The target is a glyoxalase/bleomycin resistance/dioxygenase superfamily protein from Carnobacterium.

Target sequence: MTVQLTTFLSMNGRAKEAISFYQEYLEAKVLFIKNYVELKEMDPTFEFIEAEANYIAHSVLEIGGGMLMVADEIMSANKKEIIGTNFSLCITGEVEEIKKMYAKLNTHPNVKIVIPLEPNIFGNAYGIVEDPFGITIQLVNEKQAKK

Starting nanobody binder, numbered sequentially: QVQLVESGGALVQPGGSLRLSCAASGFDSKDYILRWYRQAPGKEREWVAAIENKYDVTTYEDSVKGRFTISRDDARNTVYLQMNSLKPEDTAVYYCAAVEYKKRGNRYSTDQKEHWGQGTQVTVSS

Backbone model:
């Protein structure tokens, strides 16, 4: 199978702020980023107002081995911003890395703890936070089968 | 019932050092996050540094990284902000704020509001 799935986060003007947050708190690496001005240079039919010049048209972030896209375009069918979701990001890793990431996230004044990070029946760490942009993030260590 | 009292604010010369204290009382647990904020005259209050107590993780605003260090003394329920290489732009009223996390079932309680101290003045001038 050559198809790949990648999550896209729609930030409606806050994408640059969100990318900075993911770089600092999730150790994201920016692989690619274009703003609206740069997009218009590539596609002259693209239109935007001056206030949106620094909006992010497209970005790709790498977090560990995974990819995350972040941009400002509103994705709903009615072009209305919807904040809050029935989905979440799930970051899985070694227990000490998950603990450090969880603790660092919670130092940010606009991160909210939903479920405190604690062991559960699946592994040695499970917790949930809501980031400053309304994205729910699960932080997980799962027990692995012994090799 | 959580109470936070800042102390240690003073007038110092540029390049000098100062240690602020935030004495905390009324906490029922050690699961808390304490943050230092500052507000310069005519400016918005801004975040400076934070400590997550359970895993002992600290973070700093970029302009103070390498100069300020947050630490704690659990025996005295006190968090410190060590400020080195002070600059005139560090002049502000410094506030500590804290959120204590208490569980209800598998979630924290819905009241996660920060508790604030009254502030302590730091002035950096020649």
């Amino acid at each position: 199978m050559t198809v790949q799935l990648t999550t896209f986060l729609s930030m409606n003007g806050r994408a640059k702020e969100a990318i900075s947050f993911y770089q600092e708190y999730l150790e994201a690496k920016v692989l690619f980023i274009k703003n609206y001005v740069e997009l218009k240079e590539m596609d002259p039919t693209f239109e935007f107002i001056e206030a949106e010049a620094n909006y992010i048209a497209h970005s790709v972030l790498e977090i560990g081995g995974g990819m995350l896209m972040v941009a400002d375009e509103i994705m709903s069918a009615n072009k209305k911003e919807i904040i809050g979701t029935n989905f979440s990001l799930c970051i899985t890793g070694e227990v000490e890395e998950i603990k450090k990431m969880y603790a660092k996230l919670n130092t940010h004044p606009n991160v909210k703890i939903v479920i405190p990070l604690e062991p559960n029946i699946f592994g040695n760490a499970y917790g949930i936070v809501e980031d400053p942009f309304g994205i729910t993030i699960q932080l997980v260590n799962e027990k692995q089968a012994k090799k | 019932q959580v109470q936070l009292v800042e102390s240690g604010g003073a007038l110092v010369q540029p390049g000098g050092s100062l240690r602020l204290s935030c004495a905390a009382s009324g906490f029922d647990s050690k699961d808390y996050i304490l943050r230092w904020y500052r507000q310069a005259p005519g400016k918005e209050r801004e975040w400076v540094a934070a400590i997550e107590n359970k895993y002992d993780v600290t973070t700093y605003e970029d302009s103070v990284k390498g100069r300020f260090t947050i630490s704690r003394d659990d025996a005295r329920n006190t968090v410190y902000l060590q400020m080195n290489s002070l600059k005139p732009e560090d002049t502000a009223v410094y506030y500590c704020a804290a959120v204590e996390y208490k569980k209800r079932g598998n979630r924290y309680s819905t009241d996660q509001k920060e508790h604030w101290g009254q502030g302590t003045q730091v002035t950096v001038s020649s």

All structures here, and all gains or losses in binding, are computed rather than measured.

Binder Y55 rests against target K99, Y102, A103 and L117, while binder Q112 hydrogen-bonds to the backbone of target I113. Does Y55->M with Q112->R help or harm binding?

Result: It harms predicted binding greatly, and the variant cannot be placed reliably. Flexible methionine may be a poor replacement for a broad ring, though either substitution could be responsible.

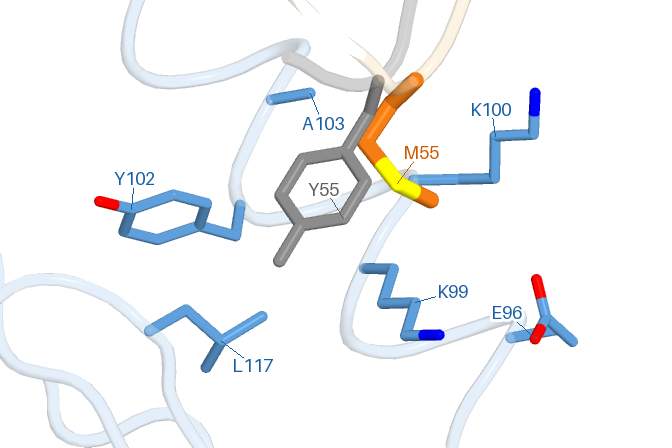
Y55->M overlaid on the earlier pose, with the old side chain gray, the new one orange and target residues including K99, Y102 and A103 blue. Throughout, dashed lines are the polar contacts of just the one model drawn; a bond that most other predictions lack is treated as absent in the text.

Binder R35 hydrogen-bonds to the target backbone at N106, T107 and H108 and touches P109; binder K54 bonds to it at L117. Would one expect R35->K with K54->N to weaken binding?

Result: Yes, much weaker binding is expected. No convincing complex emerges. Lysine keeps the charge but probably cannot reproduce arginine's fan of hydrogen bonds, and asparagine may fall short of target L117.

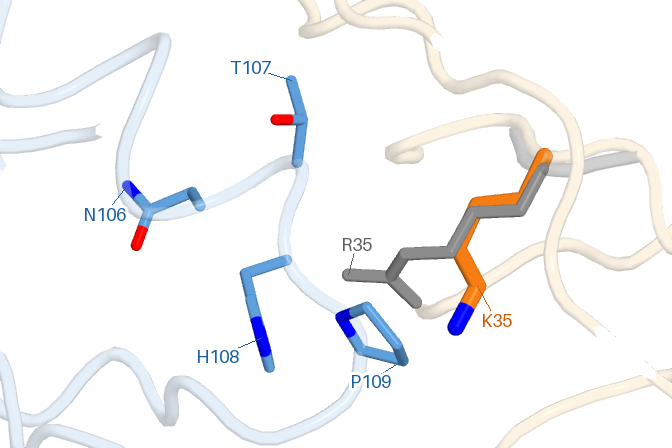
R35->K overlaid on the earlier pose, beside target N106, T107, H108 and P109.

Binder Y55 covers the target patch around A103, and binder R107 grazes target V114 and I115. How do Y55->W and R107->W affect the favourability of binding?

Result: It drops sharply in the prediction, with no dependable binding geometry. Tryptophan keeps position 55 aromatic, but its bulk may be hard to accommodate at either site.

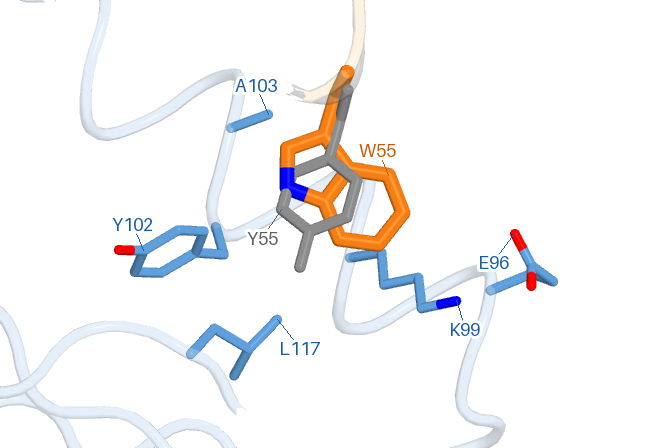
Y55->W overlaid on the earlier pose, near target K99, Y102 and A103.

Y55->M changes that same contact, now alongside K103->H, at a binder lysine that forms a salt bridge with target E118. Is this pair favourable or unfavourable?

Result: Strongly unfavourable, as modelled, and the new contacts are uncertain. Histidine is mostly uncharged, so the variant probably sacrifices the salt bridge as well as the tyrosine's packing.

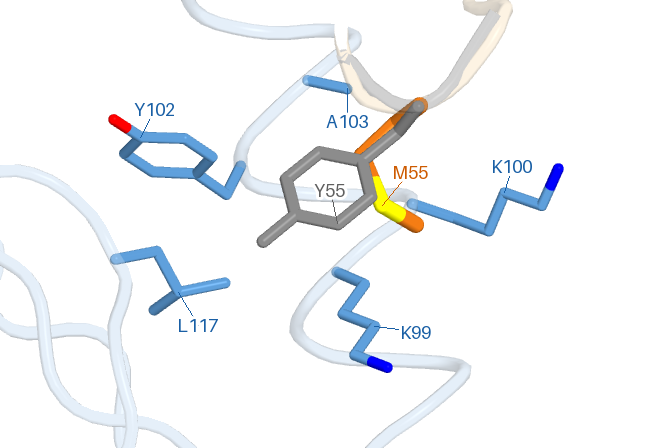
Y55->M overlaid on the earlier pose, near target K99, A103 and L117.

Binder I33 leans on target N106, and binder Q112 bonds to the backbone of target I113. Does I33->L with Q112->L help or harm?

Result: It harms predicted binding, leaving the placement unresolved. A leucine side chain cannot make glutamine's hydrogen bond, although altered branching at position 33 may also matter.

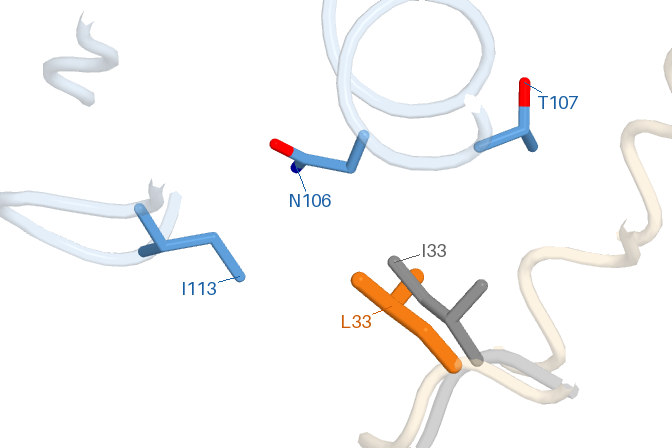
I33->L beside target N106, T107 and I113.

Neither N53 nor T110 of the binder touches the target consistently. Should N53->I with T110->A bind less well than the incumbent, which is still the starting design?

Result: No, better binding is anticipated, and this variant becomes the incumbent. Binder I53 makes no lasting contact, but A110 forms a backbone-to-backbone hydrogen bond with target V114. The smaller side chain may let the CDR3 loop approach that strand, though the two substitutions are not tested separately.

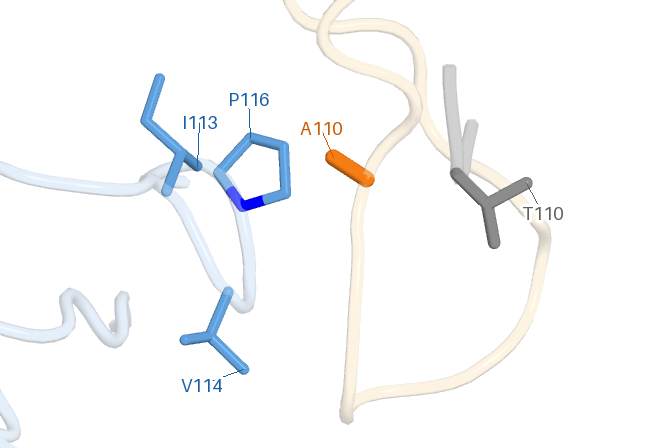
T110->A near target I113, V114 and P116, with the old binder overlaid on the new pose.

Binder G105 has no regular partner, while Q112 touches target I113 and bonds to its backbone. What do G105->E and Q112->Y do to the favourability of binding?

Result: It goes up in the model, and both are carried forward. Binder Y112 keeps both interactions, E105 finds no steady contact, and the salt bridge from binder K103 to target E118 disappears. A ring may suit the nonpolar target I113, but the contacts do not clearly explain the gain.

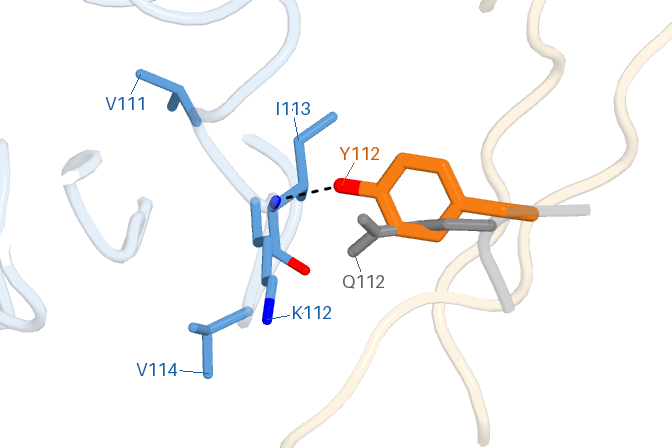
Q112->Y beside target K112, I113 and V114.

Binder A50 and T59 both sit against target T107; T59 also hydrogen-bonds to it and touches target K104. Is A50->D with T59->L favourable or unfavourable?

Result: Very unfavourable by prediction, with no trustworthy pose. Aspartate may bury a charge against the target helix, while leucine removes a hydrogen-bonding hydroxyl.

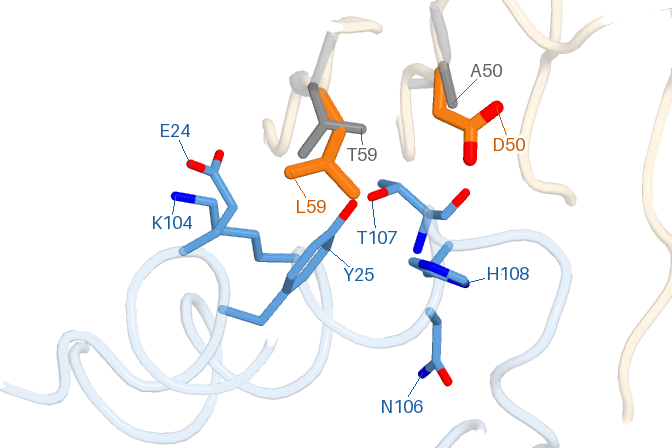
A50->D and T59->L overlaid on the earlier pose, around target Y25, K104 and T107.

Binder I33 meets target N106, and binder Y108 meets target I115. Does I33->L with Y108->F help or harm?

Result: It harms computed binding severely. Both new residues keep those partners, but binder D62 now lies near target E24, another negative charge. Repulsion could contribute, as could the missing hydroxyl or leucine's shape.

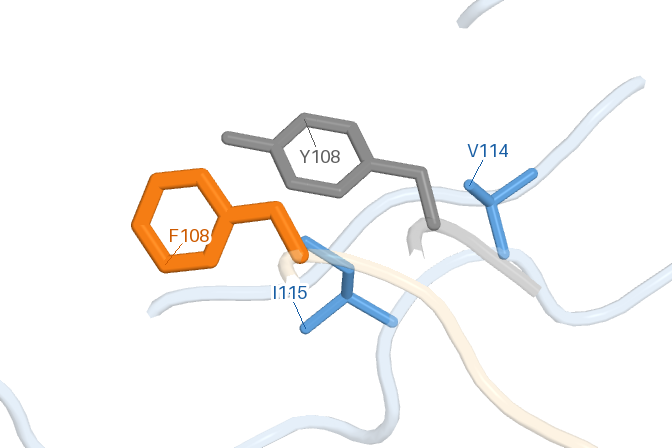
Y108->F beside target V114 and I115.

In the incumbent, Y55 lies on target K99, Y102 and A103, and Y108 on target I115. Would one anticipate weaker binding from Y55->V with Y108->E?

Result: Yes, far weaker binding is anticipated, and the model settles on no reliable arrangement. Removing two rings plausibly strips packing from both helix and strand.

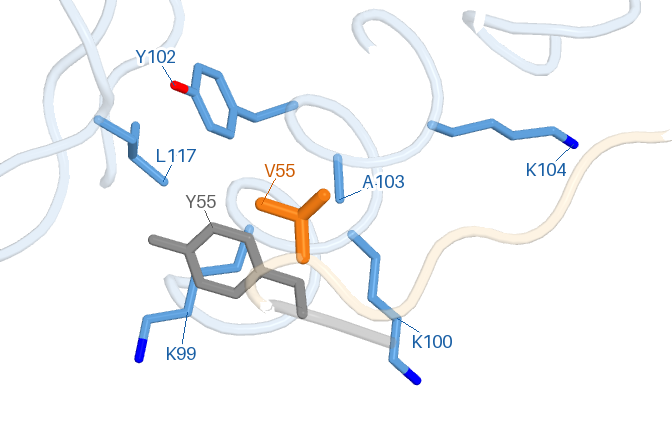
Y55->V overlaid on the earlier pose, near target K99, Y102 and A103.

Binder I33 touches target N106, while binder Y112 holds target I113 through packing and a backbone hydrogen bond. How do I33->V and the reversion Y112->Q affect the favourability of binding?

Result: It is essentially unaffected in the prediction, so the incumbent stays. Binder V33 still reaches target N106, but Q112 only brushes target I113. Binder Y101 gains a hydrogen bond to target N106 and leaves target P116, and binder Y108 leaves target I115. Gains and losses may cancel.

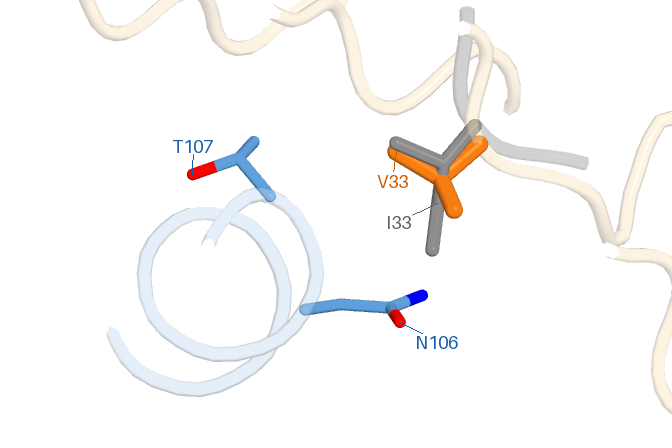
I33->V beside target N106 and T107.

I33->V again shortens the residue facing target N106, this time with R104->G, at a binder arginine lacking stable target contacts. Is the combination favourable or unfavourable?

Result: Favourable, as computed, and it becomes the incumbent. Binder V33 keeps its contact, Y101 now also rests on target N106, and binder T59 reaches target Y25. A smaller side chain or a more flexible loop may let the binder settle differently; neither substitution is isolated.

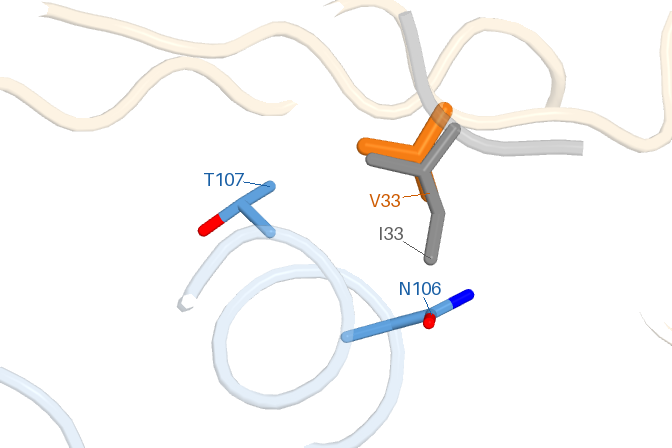
I33->V with target N106 and T107.

Binder T59 now nestles among target Y25, K104 and T107, hydrogen-bonding to the last. Binder Y108 spans target V114, I115 and I128. Does T59->Q with Y108->I help or harm?

Result: It does major harm to predicted binding. Binder Q59 still touches target Y25 and T107 but bonds to target E24 instead, and binder I108 merely skims target V114. The lost contacts apparently outweigh a regained backbone bond between binder A110 and target V114.

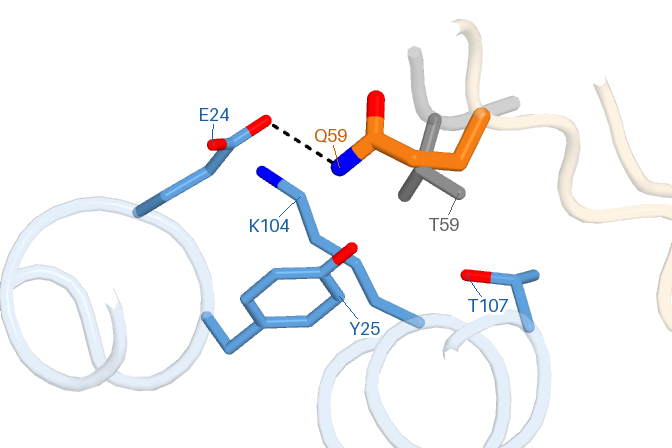
T59->Q among target E24, Y25, K104 and T107.

With the incumbent's T59 bonded to target T107 and its S109 just grazing target V114, would one expect T59->Y with S109->I to bind less well?

Result: Yes, much poorer binding is expected, and no credible pose is found. Tyrosine may be too large here. Leucine and glutamine also appear in losing pairs, suggesting a preference for compact threonine.

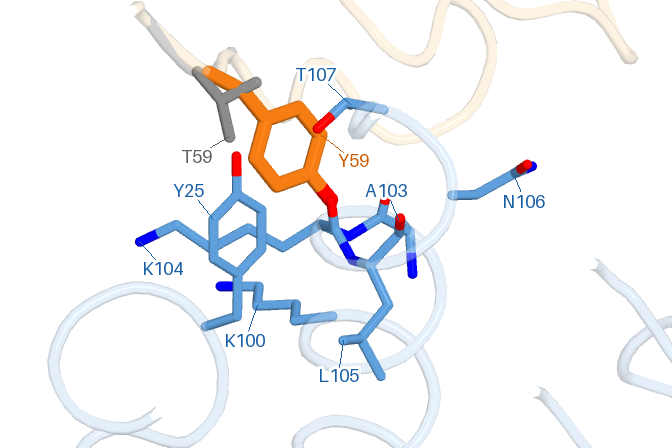
T59->Y overlaid on the earlier pose, near target Y25, K104 and T107.

Binder V57 sits on target A103 and K104, and binder S109 lightly touches target V114. How does the favourability of binding respond to V57->L with S109->I?

Result: It goes down in the model. Binder L57 shifts to target K100 and A103, while I109 gets no firmer hold on target V114. Binder Y101 trades packing against target N106 for a hydrogen bond to target Y102. The longer leucine may nudge the interface out of register, though isoleucine could share the blame.

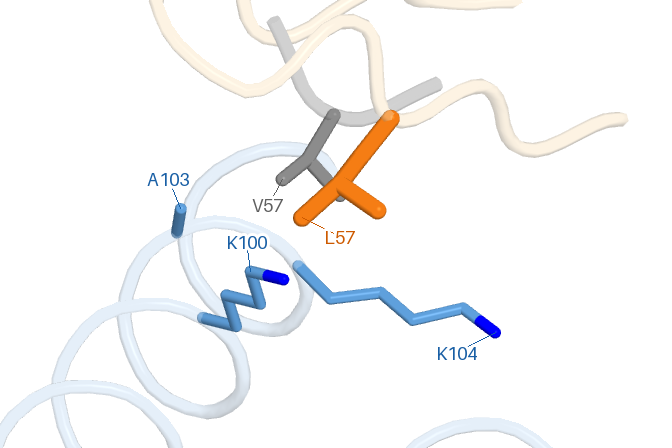
V57->L beside target K100, A103 and K104.

The best design overall, predicted to bind far better than the start, carries I33->V, N53->I, R104->G, G105->E, T110->A and Q112->Y. Confidence in its modelled interface is moderate.

Final sequence: QVQLVESGGALVQPGGSLRLSCAASGFDSKDYVLRWYRQAPGKEREWVAAIEIKYDVTTYEDSVKGRFTISRDDARNTVYLQMNSLKPEDTAVYYCAAVEYKKGENRYSADYKEHWGQGTQVTVSS

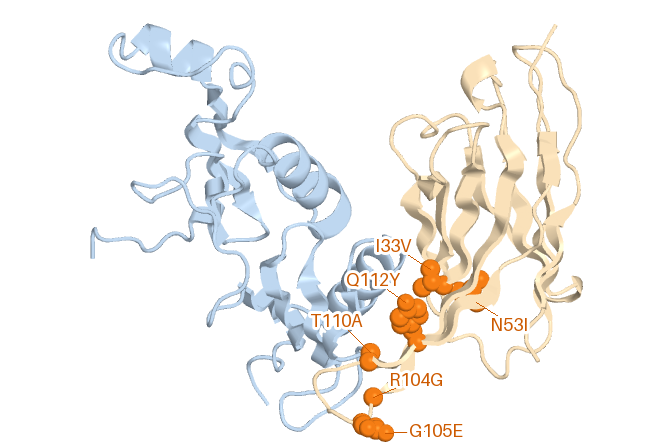
The final complex, with the target pale blue, the binder pale orange and side chains that differ from the start as orange spheres.

So what does this target want? Along its helix from K99 to T107, the predictions favour a binder with tyrosine at 55, compact side chains at 33, 50 and 57, and threonine at 59 bonding to target T107. Binder R35 grips the backbone at the helix's end, while K65 and K103 pair with target E24 and E118.

On the target's nonpolar strands, the predictions favour tyrosines at binder positions 101 and 108, with a small residue at 110 against target P116. Binder Y112 arrives in a winning pair but is not among the final contacts, so its role is less certain.

They disfavour variants that replace binder R35, Y55, T59 or Y108, put leucine at 33 or 57, or bring an acid near target E24. Because every variant changes two residues, each single-position preference remains an inference.